# Designing a minibinder against UreE

The target is the urease accessory protein UreE from Rhodobacterales.

Target sequence: MSAPDLTSRAYHDHAHATPAGRVVLDYESRFLRRRVLTLEDGRRLLVDLAQTVSLDHGSVLVTEDGAEIAVEAAPEPLYAVTGDIVRLAWHIGNRHTPCQIDGTRLLIRRDHVMRDMLARLGAEVAEVTAPFVPEGGAYGHGRTHGHDHSHAHGPEPHEH

Starting minibinder: GGRISEEADDFVLFLRDKGIKSHRYLNEMLRAHPGSSIEQVIELMPEQYREELRRALEEFRASR

In silico complex, binder last:
């Protein structure tokens, strides 16, 4: 295994400076603890976090020398759901499925069980390719993919 | 959510690698119930996830 160009042991949930690089990751790939990422410019970044985190679109990985690497959502296969989206979003949330509210449509990752349920509820479901930036928890504590952003304070233990 | 045990954190990543989609929800539940064992938190999950998670935990521990 060749040595990485950069190492990150911390992240922030938003940028504090102009990023020195970018990594573009789909939703599943943004759930990570230790892995080597390839930046858009080809540099290799070793990520070595103390705990597994969900990195949202717009967060940054902080390199050991203090630079920030922007994390962006990659386009990926999704379902676009239209219809009575207020009721549909309630049903999706009740099944603990990550969901993005995107104007007059909902976006979810492709799942045949979810598609069949939504169709039975009268939704129209179309296949799209788009970045997936699902909604966080309304109260900051009950998010469908968690608030693990708050654990990324470098070598210091996180306070709860 | 709080910190979880190294075993629990490794288990969540094992579930991700196996393609078990409930891994993110289990991660949220583990972090919301500090002090509970993995087994205890699996029993708090919706019923439809429990058997898959129990089998995965056995497999995970056997592979370590």

All structures and outcomes here are predictions, with no affinity measurements behind them.

## R16Q

What happens when glutamine replaces R16 in the binder's first helix? The mutant ranks far better than the starting design. Arginine lay against target F31 and hydrogen-bonded to its backbone. Glutamine keeps that bond and also engages target E28, through packing and hydrogen bonds to its backbone and side chain. The shorter, neutral amide probably fits these polar groups more closely. This mutant becomes the baseline, the best design so far, on which the next replacement is made.

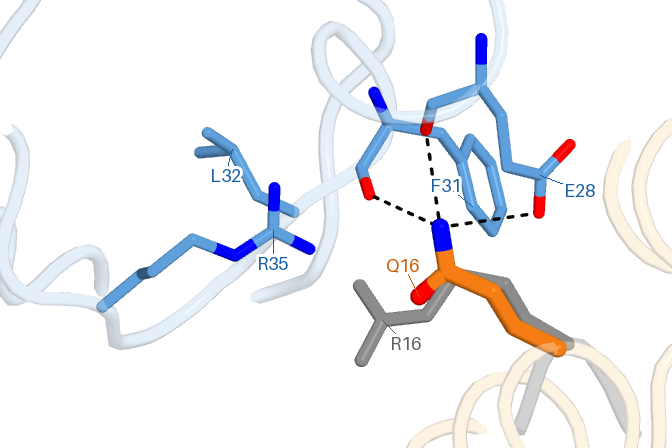
R16Q near target E28 and F31, with the old side chain gray, the new one orange and target residues blue. Here and below, any dashes link polar atoms that lie close in one sampled model; some don't hold up in repeat predictions, and the text doesn't count them.

## D10I

Can isoleucine stand in for D10 in the first helix? It ranks far worse. Aspartate formed a salt bridge with target R33, which a hydrocarbon side chain cannot do, and the mutant has no reliable docking position. The charge pair likely helps anchor the helix, and D10 stays.

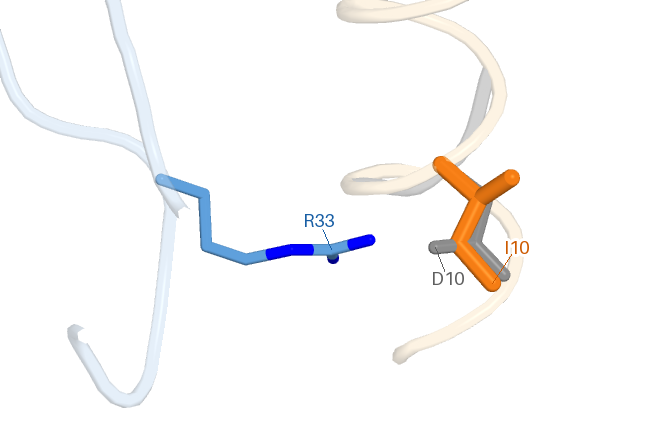
D10I beside target R33, with the mutant laid onto the earlier design's pose.

## Y25W

How does tryptophan compare with Y25 in the binder's second helix? The two rank about the same. Although the binder shifts, tryptophan rests against target H96 and hydrogen-bonds to it, as tyrosine did. Either polar aromatic seems adequate, and the baseline keeps tyrosine.

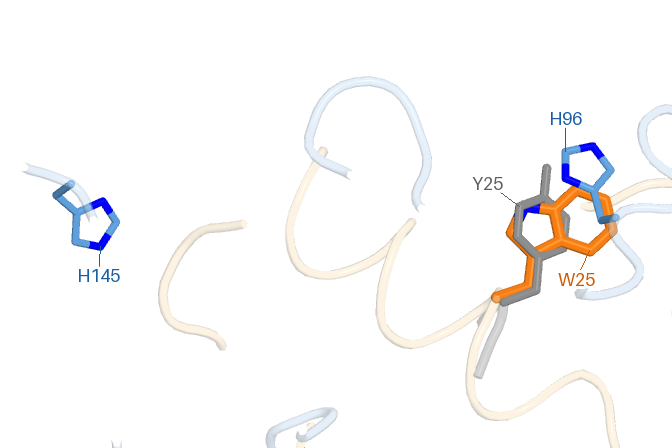
Y25W with target H96 and H145.

## I4Y/Y49D

What comes of replacing both I4, in the opening loop, and Y49, in the fourth helix? The pair is expected to reduce affinity sharply. Y4 leans on target Q51 but lacks the backbone hydrogen bond that I4 made there. D49 only grazes target H96, whereas Y49 bonded to the backbone of target R95.

The binder moves and gains some packing on target F31 and T52, but its D10 loses the salt bridge to target R33 and its H23 loses the bond to target E28. The cost cannot be assigned to either replacement alone, and neither is kept.

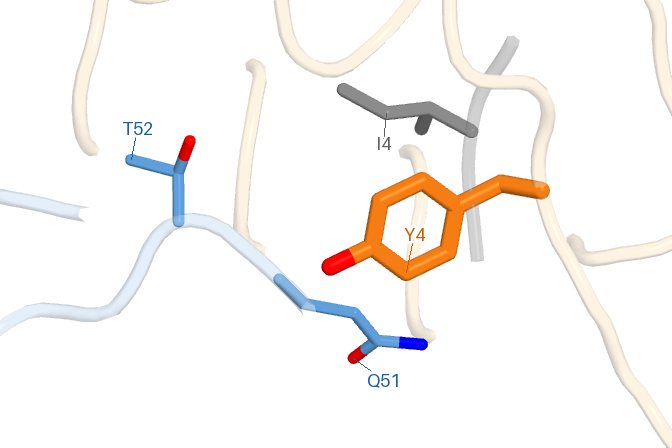
The I4Y replacement near target Q51 and T52.

## Q16N/E28A

What if the binder's Q16 is shortened to asparagine and its own E28, in the second helix, to alanine? This mutant ranks far worse and is dropped. No dependable pose emerges. Asparagine may be too short to reproduce glutamine's bonds to target E28 and F31, while binder E28 only brushed target R143. That makes position 16 a plausible culprit, but the paired change cannot establish it.

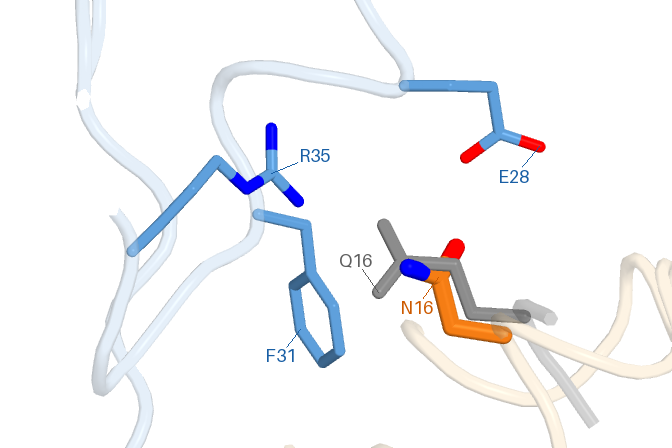
The Q16N replacement near target E28, F31 and R35.

## H23V

How does valine fare in place of H23 in the second helix? A large drop in affinity is predicted. Valine still touches target F31 but cannot make histidine's hydrogen bond to target E28. As the binder shifts, its Q16 also loses its side-chain bond and packing with that glutamate, and new contacts elsewhere do not compensate. Position 23 appears to need more than a nonpolar surface, so H23 remains.

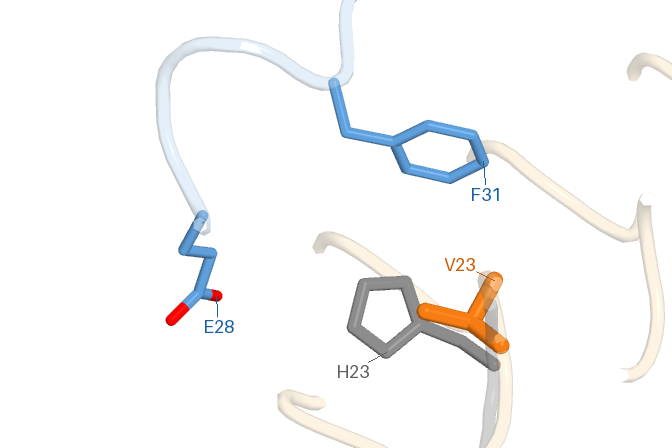
H23V beside target E28 and F31.

## E28L

What does leucine do at the binder's E28? It ranks worse and is set aside. Glutamate had only a glancing contact with target R143, and leucine has no lasting partner. The binder shifts, with its Q16 gaining packing on target F31 and its R24 a bond to target Y27. These contacts do not readily explain the decline.

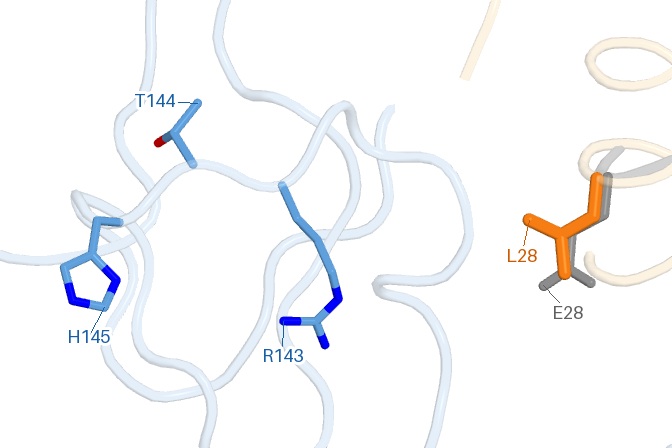
Binder E28L near target R143, T144 and H145.

## D9H

Can histidine take over from D9 in the first helix? The ranking falls steeply, and the model finds no convincing pose. Aspartate nestled among target R33, Q51 and T52, forming a salt bridge with R33 and hydrogen bonds to the backbone and side chain of T52. A bulkier, mostly neutral ring probably cannot supply that combination of fit and charge. D9 is retained.

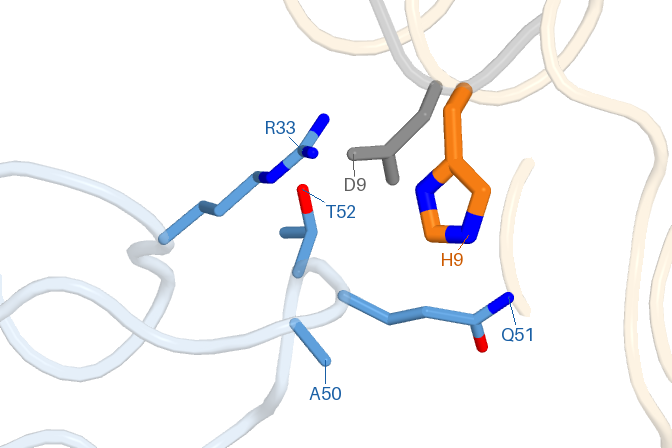
D9H among target R33, Q51 and T52.

## L13D

What follows when L13, one turn farther along that helix, becomes aspartate? Predicted affinity is greatly reduced. Leucine packed against target R33 and T52, whereas the mutant cannot be placed with confidence. An acid might seem a natural partner for arginine, but this spot apparently calls for nonpolar packing, and burying a charge is costly. Leucine stays.

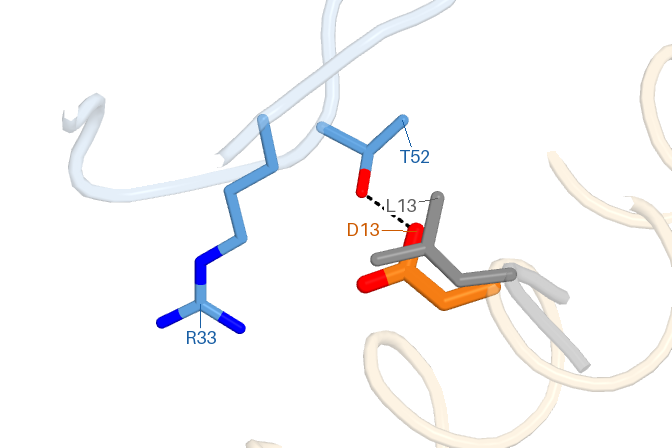
L13D next to target R33 and T52.

## N27W

How does the second helix respond to tryptophan in place of N27? The replacement is expected to enhance affinity. Asparagine touched only target F31, while the broad indole ring spreads over F31, V53 and S54. The binder shifts and its R31 gives up hydrogen bonds to target Q51 and T52, but the wider packing seems to outweigh that loss. W27 joins Q16 in the baseline.

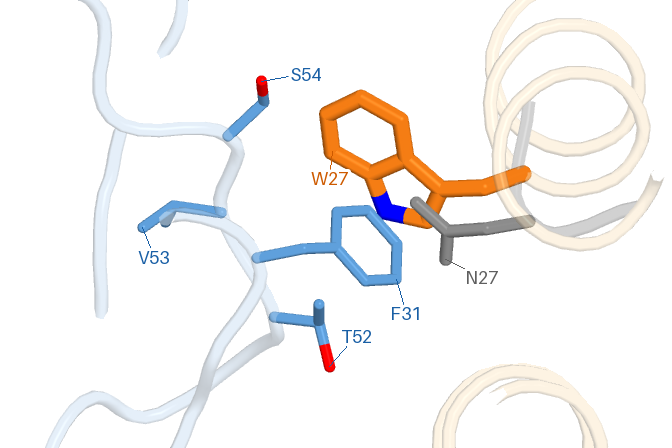
N27W with target F31, T52, V53 and S54.

## W27Y

Does tyrosine serve the same purpose at binder position 27? It ranks worse than tryptophan. The smaller ring packs against target F31 and T52 and hydrogen-bonds to the T52 backbone, but no longer covers V53 and S54. Coverage of that patch appears to be worth more than the added bond, so W27 is kept.

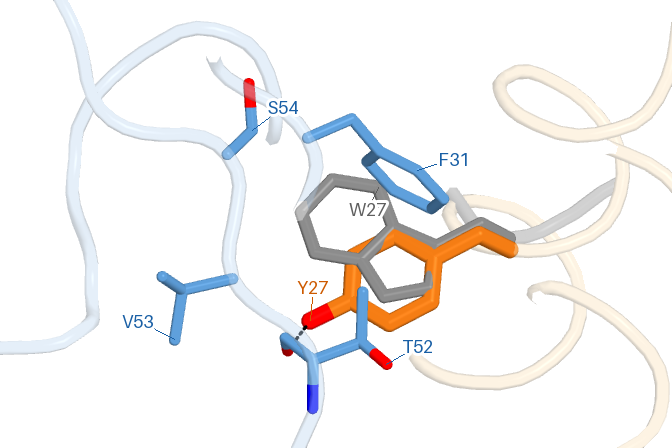
Binder W27Y with target F31, T52, V53 and S54.

## I4Y/D10E

What is the effect of tyrosine at loop position 4 together with glutamate at position 10? The combination ranks worse and is not carried forward. Y4 again trades a backbone hydrogen bond to target Q51 for packing. E10 keeps the negative charge but makes no stable contact, and binder E6 pairs with target R33 instead. Side-chain length may matter at position 10, although its effect cannot be separated from that of I4Y.

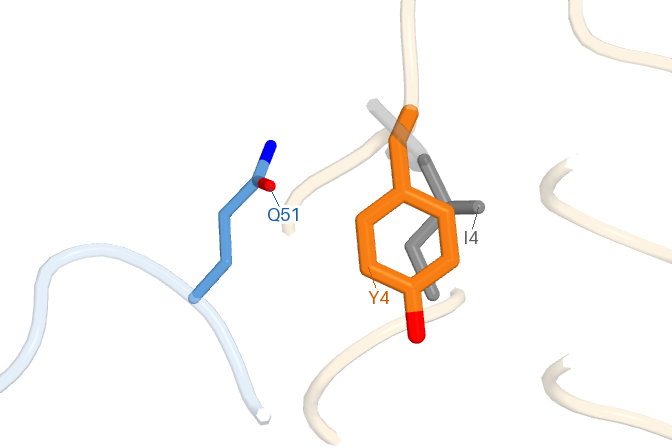
The I4Y replacement beside target Q51.

## G1N

Does asparagine at the binder's first position make a difference? The ranking is essentially unchanged. Neither glycine nor asparagine holds a contact with the target from this end of the loop, and G1 remains.

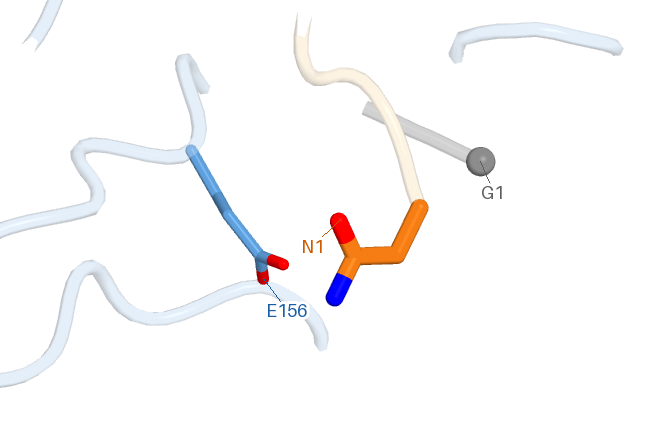
G1N with target E156.

## Q16R

What happens if arginine returns to position 16, now with W27 present? This is expected to reduce affinity. In a shifted pose, arginine packs against target E28 and F31 and bonds to the F31 backbone, but lacks glutamine's hydrogen bonds to E28. The result agrees with the first mutant and suggests that bonding geometry counts for more here than opposite charge. Q16 stays.

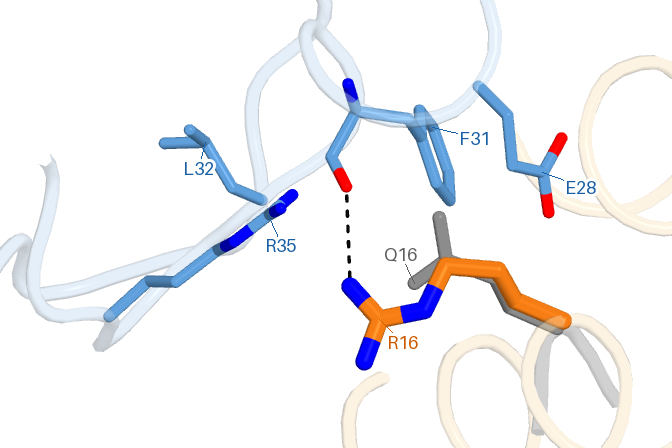
Q16R near target E28, F31 and R35.

## G2Q

How does glutamine perform at G2 in the opening loop? It ranks about level with the baseline. Glycine only skimmed target Q51, and glutamine finds no regular partner, so little changes at the interface. The baseline keeps G2.

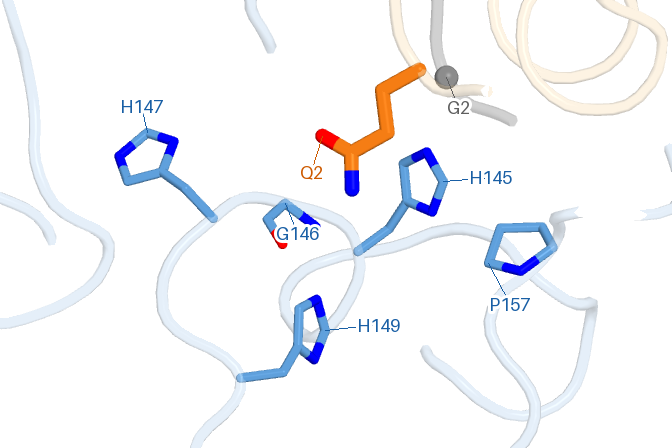
G2Q with target H145, H147 and H149.

## E6K/H23Y

What results from lysine at position 6 in the first helix and tyrosine at position 23 in the second? Together they rank better and become the new baseline. Y23 preserves histidine's hydrogen bond to target E28 and packing on F31, and adds packing on E28. Binder L13 now reaches target F31 too, while Q16 loses its bond to the side chain of target E28.

E6 had no persistent contact, and K6 brings a positive charge close to target R33, which would normally be unfavorable. The added packing is a plausible source of the gain, but neither replacement was tested alone.

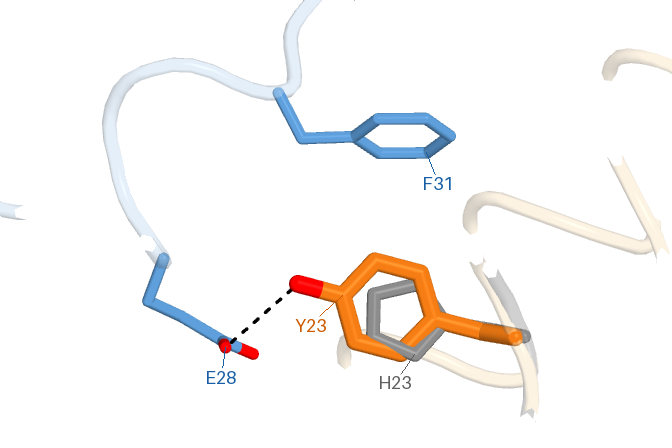
The H23Y replacement beside target E28 and F31.

## Y23F

What if binder Y23 loses its hydroxyl and becomes phenylalanine? The mutant ranks worse, so tyrosine is retained. The ring still meets target F31, but both the hydrogen bond and the packing with target E28 disappear. As with valine, the result suggests that this position needs a group able to bond to that glutamate.

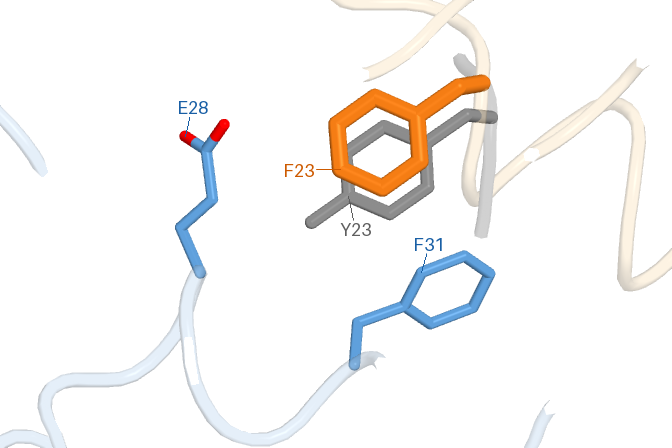
Y23F beside target E28 and F31.

## What this target wants from a binder

The best design overall carries E6K/R16Q/H23Y/N27W. It ranks far better than the start, and its interface is predicted with confidence.

Final minibinder: GGRISKEADDFVLFLQDKGIKSYRYLWEMLRAHPGSSIEQVIELMPEQYREELRRALEEFRASR

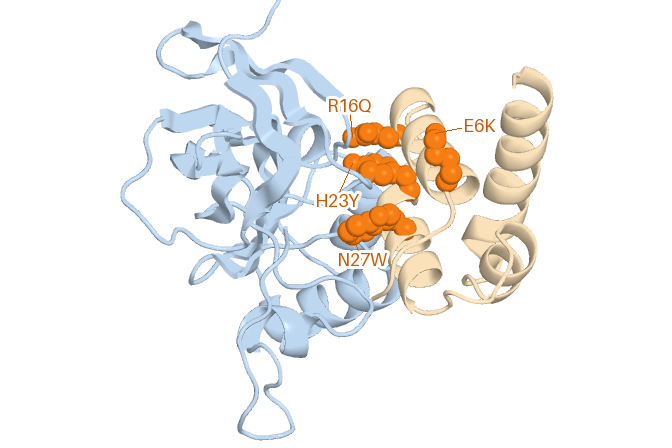
The final complex, with the target pale blue, the binder pale orange and side chains that differ from the start as orange spheres.

The predictions favor a binder that surrounds target F31 with packing and satisfies the polar groups nearby. Binder V12, L13, Y23, R24 and W27 all lie against that phenylalanine. Position 27 does best with a broad ring that also covers target V53 and S54. Toward target E28, the preferred partners are glutamine at position 16, which bonds to the target backbone, and a hydrogen-bonding ring at position 23.

Around target R33 and T52, the models favor short acidic side chains at binder positions 9 and 10, with nonpolar leucine at 13. Farther out, tyrosine or tryptophan at 25 suits target H96, and binder I4 and Y49 hydrogen-bond to target Q51 and the R95 backbone. In the final model, binder K21 also pairs with target D111 and M29 rests on target Y139, though neither position was varied.

The predictions argue against removing the acids at binder positions 9 and 10, putting an acid at 13, using arginine at 16, placing a purely nonpolar residue at 23 or shrinking the ring at 27. Leucine at binder position 28 is also disfavored, for unclear reasons, while the replacements tried at positions 1 and 2 make little difference.